# Designing a minibinder against a Micrococcaceae acylphosphatase

An arginine stands just beyond a glycine-rich loop on the target, an acylphosphatase from Micrococcaceae, placing a positive charge beside a stretch of exposed backbone. Facing this site is a helical minibinder of 64 residues. Every structure and binding outcome described here is computed rather than measured.

Target sequence: MSAEHHTHDTGGQQTDAAVTAAEAMAHGMVQGVGFRYRTRERAEALGVEGSAVNLPDGSVCVTVQGSADAVAALIDWLRSPRTPGRVERLDVRQIEVRGDRGGFEVG

Starting binder sequence: NEEDEEDELDEKINRLHLAFYRSFRPVKEEIIENGGISEAEYNNILEDFIIPFVYSLLGLELPQ

The two are predicted to dock like this:
């Protein structure tokens, strides 16, 4: 019923070439709780490329690349209470778009 | 209605995964110390082990 934009043409504020990339560093109870795998499932549903990688310090490094709307939706989900475990802090920064991503990987 | 069913399944997966993850807590430190592995390696091994098990219990196919 309510169509949340599948197209940018109506608004005219974002072009079709508006591919963006971000790094979201997740801190909290985020390793060993299925966070990386749930993130991949969500990313695949949104058409977002990237990765979710457990780091030695206990954080998870999430990289995301796709349309601005899809990237924003994934980051909103990462900040929501629906993630497994508990994300206590999410540090987000813009990164360069890369042409070498072909899906969403877990590492 | 379909969105509600998806949310219910997601909750079940998460609860089962957390339950199994927490069941290893009493032996976590022994595994890390005696195995000579980092906490990240421990968590990777557990996730790689538990996720397929939970999906199998629920009759689901593993996400790629």
């Amino acid at each position: 019923m309510s169509a949340e934009h599948h197209t940018h043409d109506t608004g005219g504020q974002q072009t079709d070439a508006a591919v963006t990339a971000a790094e979201a560093m997740a801190h909290g109870m985020v390793q060993g709780v299925g966070f990386r795998y749930r993130t991949r499932e969500r990313a695949e549903a949104l058409g977002v490329e990237g990765s979710a990688v457990n780091l030695p310090d206990g954080s998870v490094c999430v990289t995301v690349q796709g349309s601005a709307d899809a990237v924003a939706a994934l980051i909103d989900w990462l900040r929501s209470p629906r993630t497994p475990g508990r994300v206590e802090r999410l540090d987000v920064r813009q990164i360069e778009v890369r042409g070498d991503r072909g899906g969403f990987e877990v590492g | 209605n379909e969105e509600d069913e998806e949310d219910e399944l997601d909750e079940k997966i998460n609860r089962l995964h957390l339950a199994f993850y927490r069941s290893f807590r009493p032996v976590k430190e022994e595994i890390i110390e005696n195995g000579g592995i980092s906490e990240a390696e421990y968590n990777n091994i557990l996730e790689d082990f538990i996720i397929p098990f939970v999906y199998s219990l629920l009759g689901l196919e593993l996400p790629q």

Each design is made from, and compared with, the parent sequence, meaning the best binder so far. Substitutions are always in the binder.

1. Asp10His, Glu39Gln, Glu47Gln and Gln64Lys come together. In the parent sequence, Glu47 hydrogen-bonds to the backbone of target Gly32 and Val33 and forms a salt bridge with Arg36. Binder Asp10 pairs with target Arg38, Glu39 grazes target Gln31, and the Gln64 backbone bonds to target Arg40. The call for this set is that predicted binding is down. No reliable pose emerges, though the loss of acidic partners for the arginines is a plausible cause.

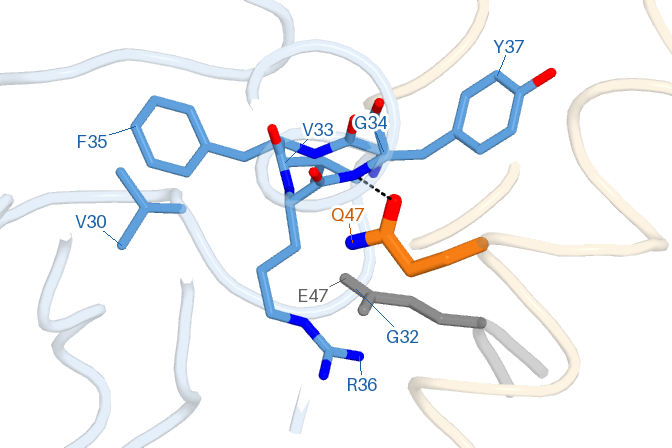
Glu47Gln is shown with the old side chain in gray, the new one in orange, and target residues including Gly32, Val33 and Arg36 in blue. These views use one predicted model apiece and draw its polar contacts as dashes; the text counts only contacts that most of the models share.

2. This design carries Ala40Leu, Glu47Val, Ile51Val and Tyr55Arg, all in the second helix. Glu47 and Ile51 rest against target Tyr37, while Ala40 lightly touches the target around Asn54 and Tyr55 brushes target Glu41. According to the prediction, the variant binds worse than the parent sequence. Its placement is uncertain, but valine at 47 cannot supply glutamate's charge or hydrogen bonds, which may account for the decline.

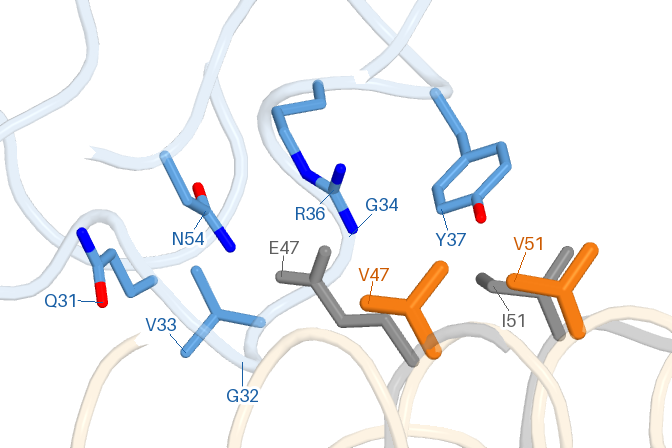
Glu47Val and Ile51Val are laid onto the parent's pose beside target Gly32, Arg36 and Tyr37.

3. The substitutions here are Asn14Phe, Leu18Tyr, Glu39Ile and Tyr55Asp. In the first helix, Asn14 lies against target Pro84 and Leu18 against target Val33; the other two make only glancing contact. The predicted effect on binding is unfavorable. The model cannot place the binder with confidence, so crowding by the new aromatic rings is only a guess.

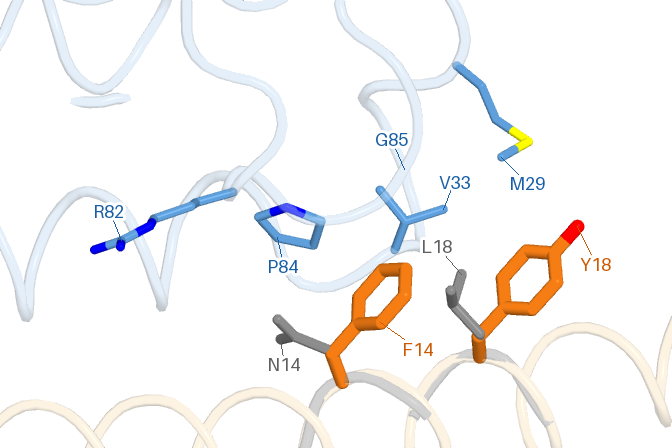
Asn14Phe and Leu18Tyr are overlaid on the parent's pose near target Met29, Val33 and Pro84.

4. Leu18Trp alone enlarges the side chain that meets target Val33. Should it be adopted, the target is expected to be held more weakly, so the starting sequence remains the parent. There is no dependable pose to inspect, but the bulky indole may be hard to accommodate in this sequence.

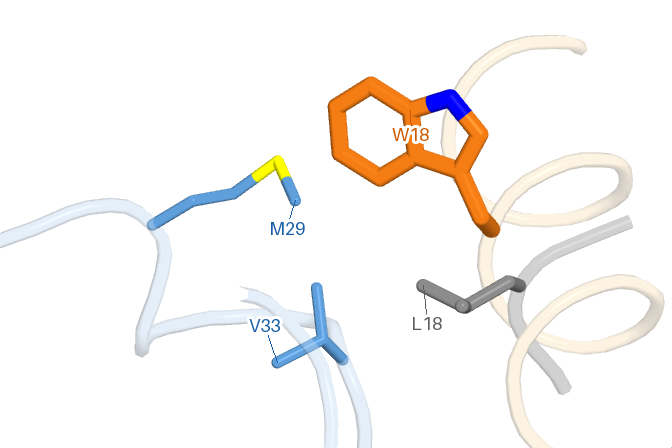
Leu18Trp appears with target Met29 and Val33.

5. Leu18Trp now comes with Asp7Glu, His17Leu and Glu47Asp. Beforehand, Asp7 pairs with target Arg82, His17 bonds to the backbone of target Val33 and Gly34, and Glu47 engages the target's glycine-rich loop and Arg36. Here the call is that predicted binding is up, and all four are carried forward. Asp47 keeps the salt bridge and bonds to the backbone of target Gly32, Val33 and Gly34, while Trp18 covers target Met29 and Val33. Leu17 retains only packing, and Glu7 all but leaves target Arg82, which binder Asp10 and Asn14 now engage. The shorter acid may seat the loop differently and make room for tryptophan. That is an inference, but the contrast with design 4 shows why a substitution must be judged in context.

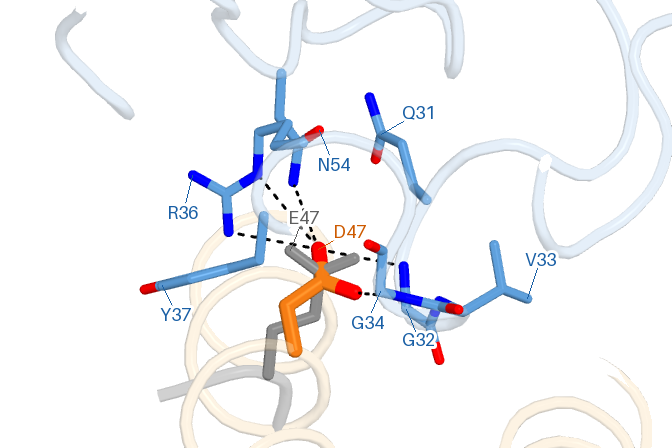
Glu47Asp is shown among target Gly32, Val33, Gly34, Arg36 and Tyr37.

6. Glu7Ala, Asp47Trp, Asp48Glu and Tyr55Phe are combined. In the parent sequence, Glu7 skims target Arg82, Asp47 sits in the target loop, Asp48 hydrogen-bonds to target Tyr37, and Tyr55 bonds to target Arg38 and Glu41. The variant is predicted to bind far worse than its parent, and it has no trustworthy pose. Putting a large, uncharged ring where a small carboxylate meets the backbone is the likeliest cause, though the other changes may contribute.

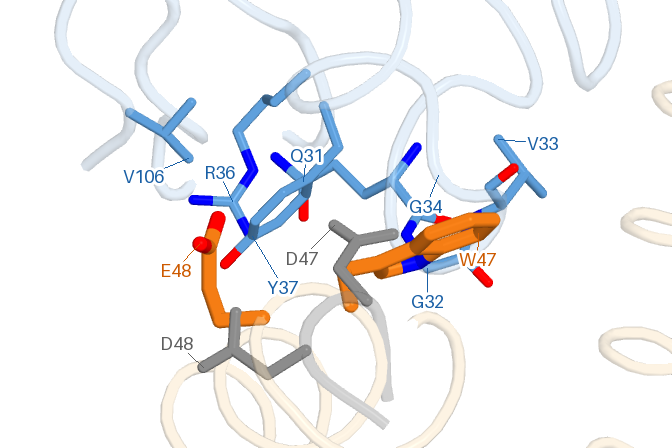
Asp47Trp and Asp48Glu are laid onto the parent's pose near target Gly32, Arg36 and Tyr37.

7. This design makes Asp10Glu, Ala40Val and Asn43Gly. Asp10 bridges target Arg38 and Arg82, Ala40 has no persistent contact, and Asn43 hydrogen-bonds to and leans on target Gln31. The computed effect is strongly unfavorable, and the binding arrangement is left unresolved. Glycine removes the amide that meets Gln31 and also tends to loosen a helix; either could matter.

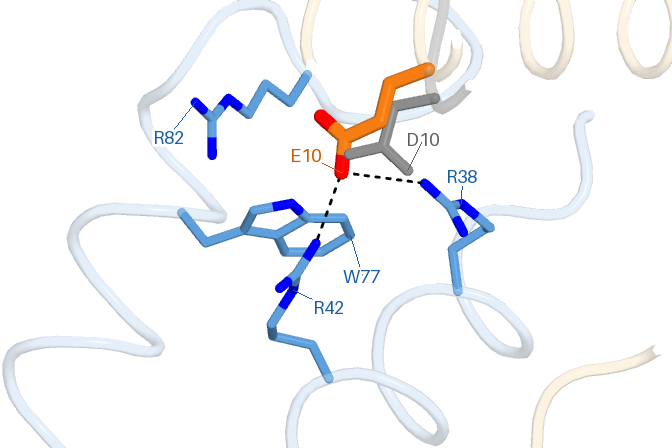
Asp10Glu is drawn with target Arg38, Arg42, Trp77 and Arg82.

8. Asp10Glu and Ala40Val recur, this time with Asp4Thr. Of the old residues, only Asp10 makes steady contact, with target Arg38 and Arg82. With these substitutions, the target is expected to be held far more tightly, and the design becomes the parent sequence. Glu10 keeps the salt bridges, lies along target Arg82 and gains a hydrogen bond to target Trp77. Val40 nestles against target Asn54, Leu55 and Pro56, while Thr4 makes no lasting contact. Longer reach at 10 and added nonpolar surface at 40 probably help, although their shares cannot be separated. The comparison also points to Asn43Gly as the likely liability in design 7.

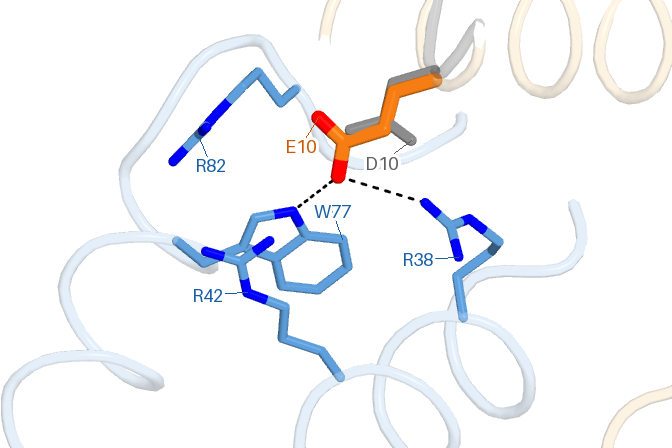
Asp10Glu faces target Arg38, Arg42, Trp77 and Arg82.

9. Leu62Val shortens a residue in the binder's tail that has no stable contact with the target. The call is that modelled binding is up, and Val62 is carried forward. It makes no steady contact either, although binder Asp47 gains a hydrogen bond to target Asn54. The effect may be indirect; the local contacts do not explain it.

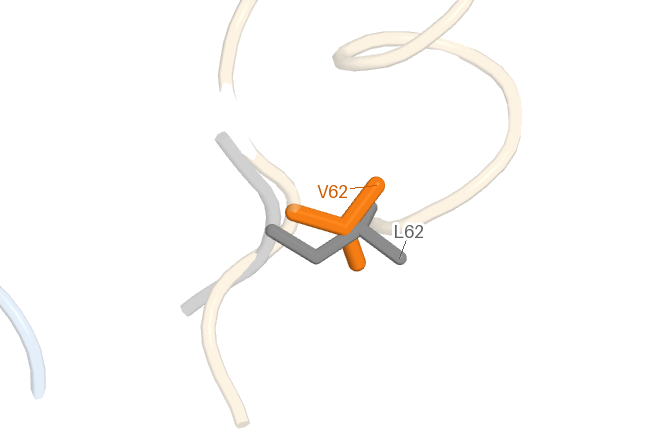
Leu62Val is shown with no target residue close enough to draw.

10. Lys12Gln, Arg22Leu, Phe24Val and Asn44Glu are made together. Only Asn44 consistently touches the target, through a hydrogen bond to its Asn54. The prediction has this variant binding worse than the parent sequence. Glu44 merely grazes target Arg36, Asn54 and Gly107. Val40 loses its packing against target Leu55, and Asp47 loses its packing against target Arg36 and its bond to Asn54, although Ile13 gains contact with target Arg38. A longer, charged residue at 44 may unsettle its neighbors, but effects from the first helix cannot be excluded.

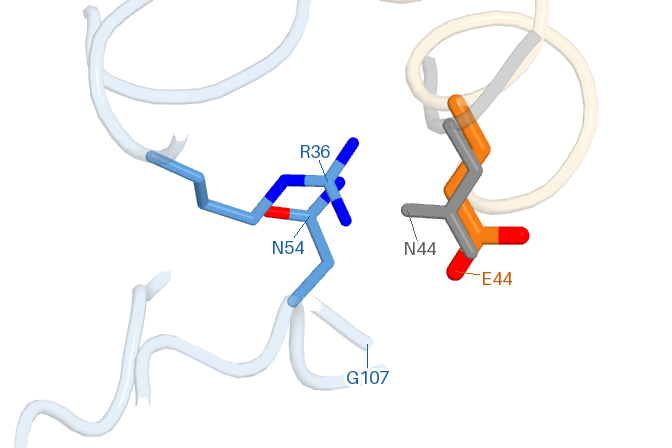
Asn44Glu appears beside target Arg36, Asn54 and Gly107.

11. This design combines Leu17Phe, Asn44Tyr, Ile50Phe and Ile51Glu. Leu17 makes light contact around target Val33, Asn44 bonds to target Asn54, Ile50 rests on target Val33, and Ile51 covers target Gly34 and Tyr37. For binding, the combination is predicted to be highly unfavorable. No convincing pose is found. The new rings may overfill a close interface, and Glu51 puts charge where nonpolar packing had been.

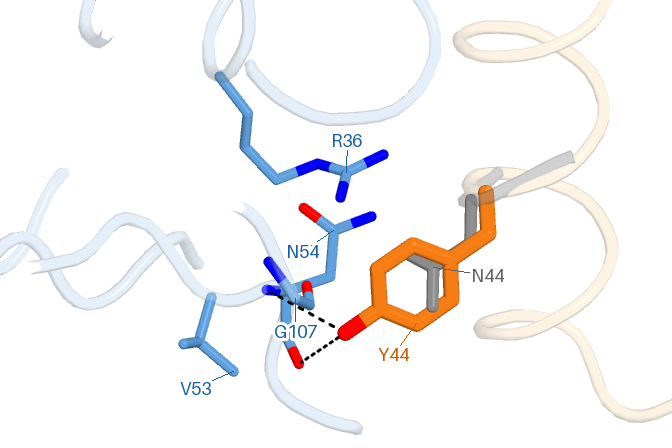
Asn44Tyr is shown with target Arg36, Val53, Asn54 and Gly107.

12. The substitutions are Glu7Asp, Asn14His and Leu46Val. Glu7 only brushes target Arg82, Asn14 bonds to the backbone of target Arg82 and Thr83 while resting on Pro84, and Leu46 lies against target Gly32. Were these adopted, the modelled hold on the target would be far weaker. The new contacts are uncertain. Histidine may fail to reproduce asparagine's bonding geometry, and valine is both shorter than leucine and less suited to a helix.

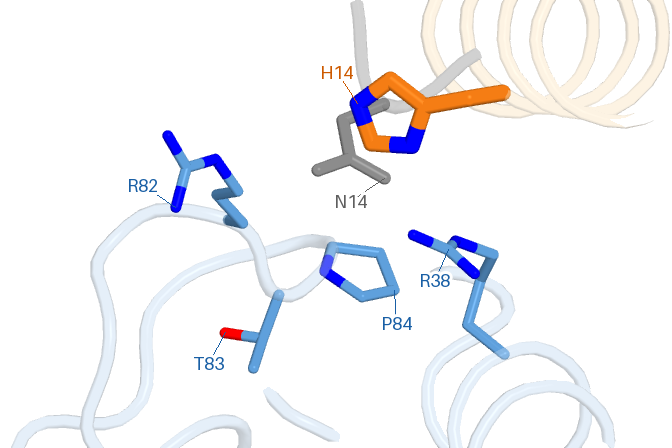
Asn14His is drawn near target Arg38, Arg82, Thr83 and Pro84.

13. Tyr21Trp, Leu46Ile and Asp47Leu all alter residues that touch target Gly32. Tyr21 also meets target Val33, and Asp47 bonds to the target's loop backbone, Arg36 and Asn54. The call is that predicted binding is sharply down, with no settled pose. Leucine resembles aspartate in shape but has none of its side-chain polarity, making it the leading suspect among the three.

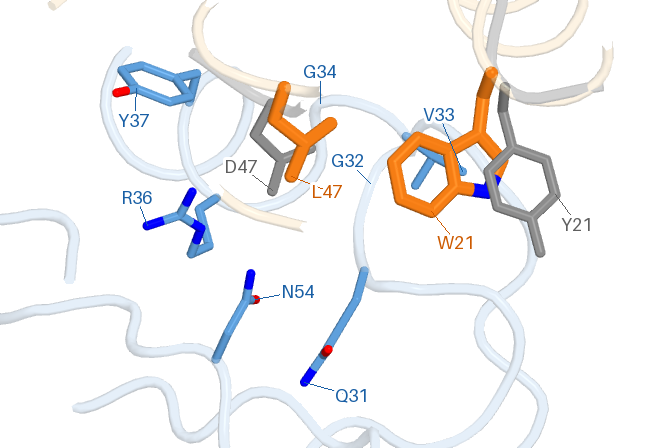
Asp47Leu and Tyr21Trp are overlaid on the parent's pose around target Gly32, Val33 and Arg36.

14. Asn43Gln adds one methylene to a residue that hydrogen-bonds to target Gln31 and fits against Gln31 and Gly32. According to the prediction, this variant binds far worse than the parent sequence. It cannot be placed reliably, but because the amide is retained, length is the likely problem. Together with the glycine in design 7, this suggests that position 43 needs a polar group at a particular reach.

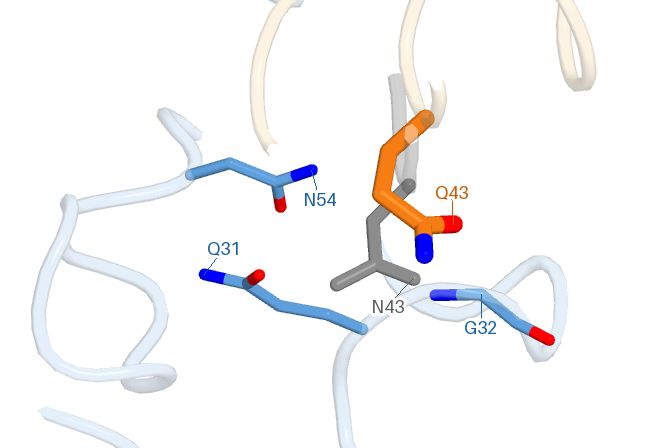
Asn43Gln appears with target Gln31, Gly32 and Asn54.

15. Glu39Pro changes a residue in the second helix with no lasting target contact. The predicted effect on binding is about neutral, and the parent sequence keeps Glu39. Pro39 likewise makes no steady contact. Proline often disrupts helices, but this position probably lies near the start of one, where it is more easily tolerated.

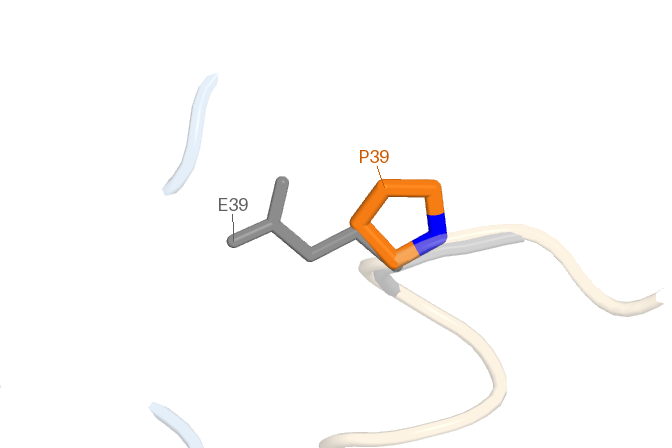
Glu39Pro is shown without target residues, as none lies close enough.

16. Glu7Pro, Glu10Asn, Ile13Phe and Leu46Asp come together. Glu10 engages target Arg38, Trp77 and Arg82, Leu46 covers target Gly32, and Glu7 and Ile13 graze target Arg82 and Arg38, respectively. Should this set be adopted, the target is expected to be held much more weakly. Without a credible pose, lost charge at 10, new charge at 46 and proline in the first helix all remain possible causes.

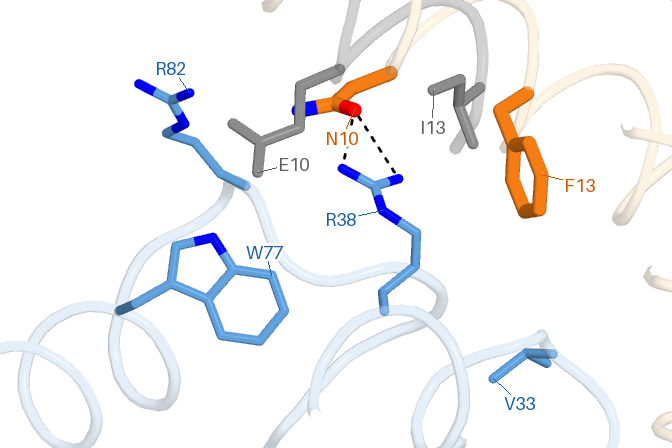
Glu10Asn and Ile13Phe are drawn with target Val33, Arg38, Trp77 and Arg82.

17. Pro63Asp replaces a tail residue that just reaches target Arg40. The call is that computed binding is far down, and the binder's position is uncertain. An acid near an arginine might seem attractive, so the contacts do not explain this result. Proline's rigidity may help organize the tail.

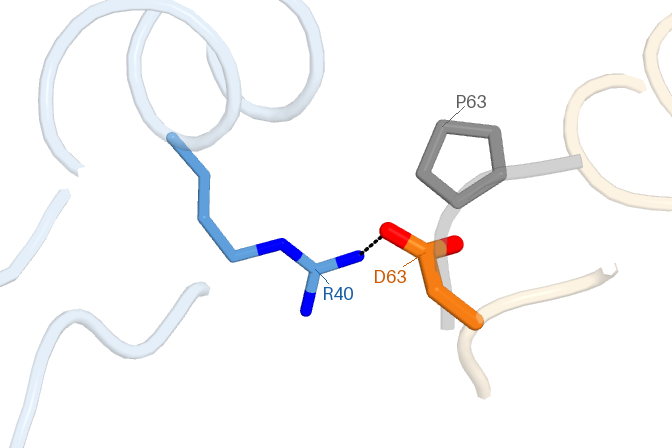
Pro63Asp is shown beside target Arg40.

The best sequence overall is design 9, which has a confidently modelled interface and is predicted to bind far better than the start. It carries Asp4Thr, Asp7Glu, Asp10Glu, His17Leu, Leu18Trp, Ala40Val, Glu47Asp and Leu62Val.

Final binder sequence: NEETEEEELEEKINRLLWAFYRSFRPVKEEIIENGGISEVEYNNILDDFIIPFVYSLLGLEVPQ

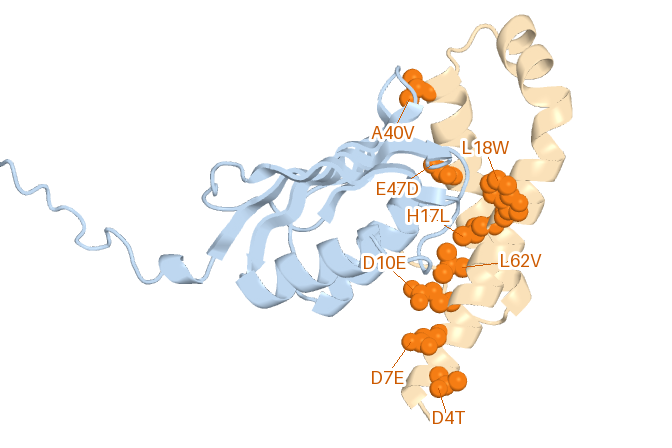
The final complex shows the target in pale blue and the binder in pale orange, with side chains that differ from the start as orange spheres.

The predictions favor a binder anchored by acids: a short aspartate at 47 for the target's glycine-rich loop and Arg36, and a longer glutamate at 10 for target Arg38, Trp77 and Arg82. They favor hydrophobic packing around that loop from binder Trp18, Tyr21, Leu46, Ile50 and Ile51, with Val40 against target Asn54 to Pro56. Tryptophan at 18, however, is disfavored when introduced alone. Compact asparagines at 14, 43 and 44 supply hydrogen bonds, supported by binder Asp48, Tyr55 and the Gln64 backbone.

Most of these preferences are inferred from grouped substitutions; the direct evidence favors Asn43 over glutamine, Val62 over leucine and Pro63 over aspartate. The predictions argue against removing the charge at 10 or 47, resizing the interface asparagines, placing acids at 46 or 51, or assuming that the tail is free to change because it makes little contact.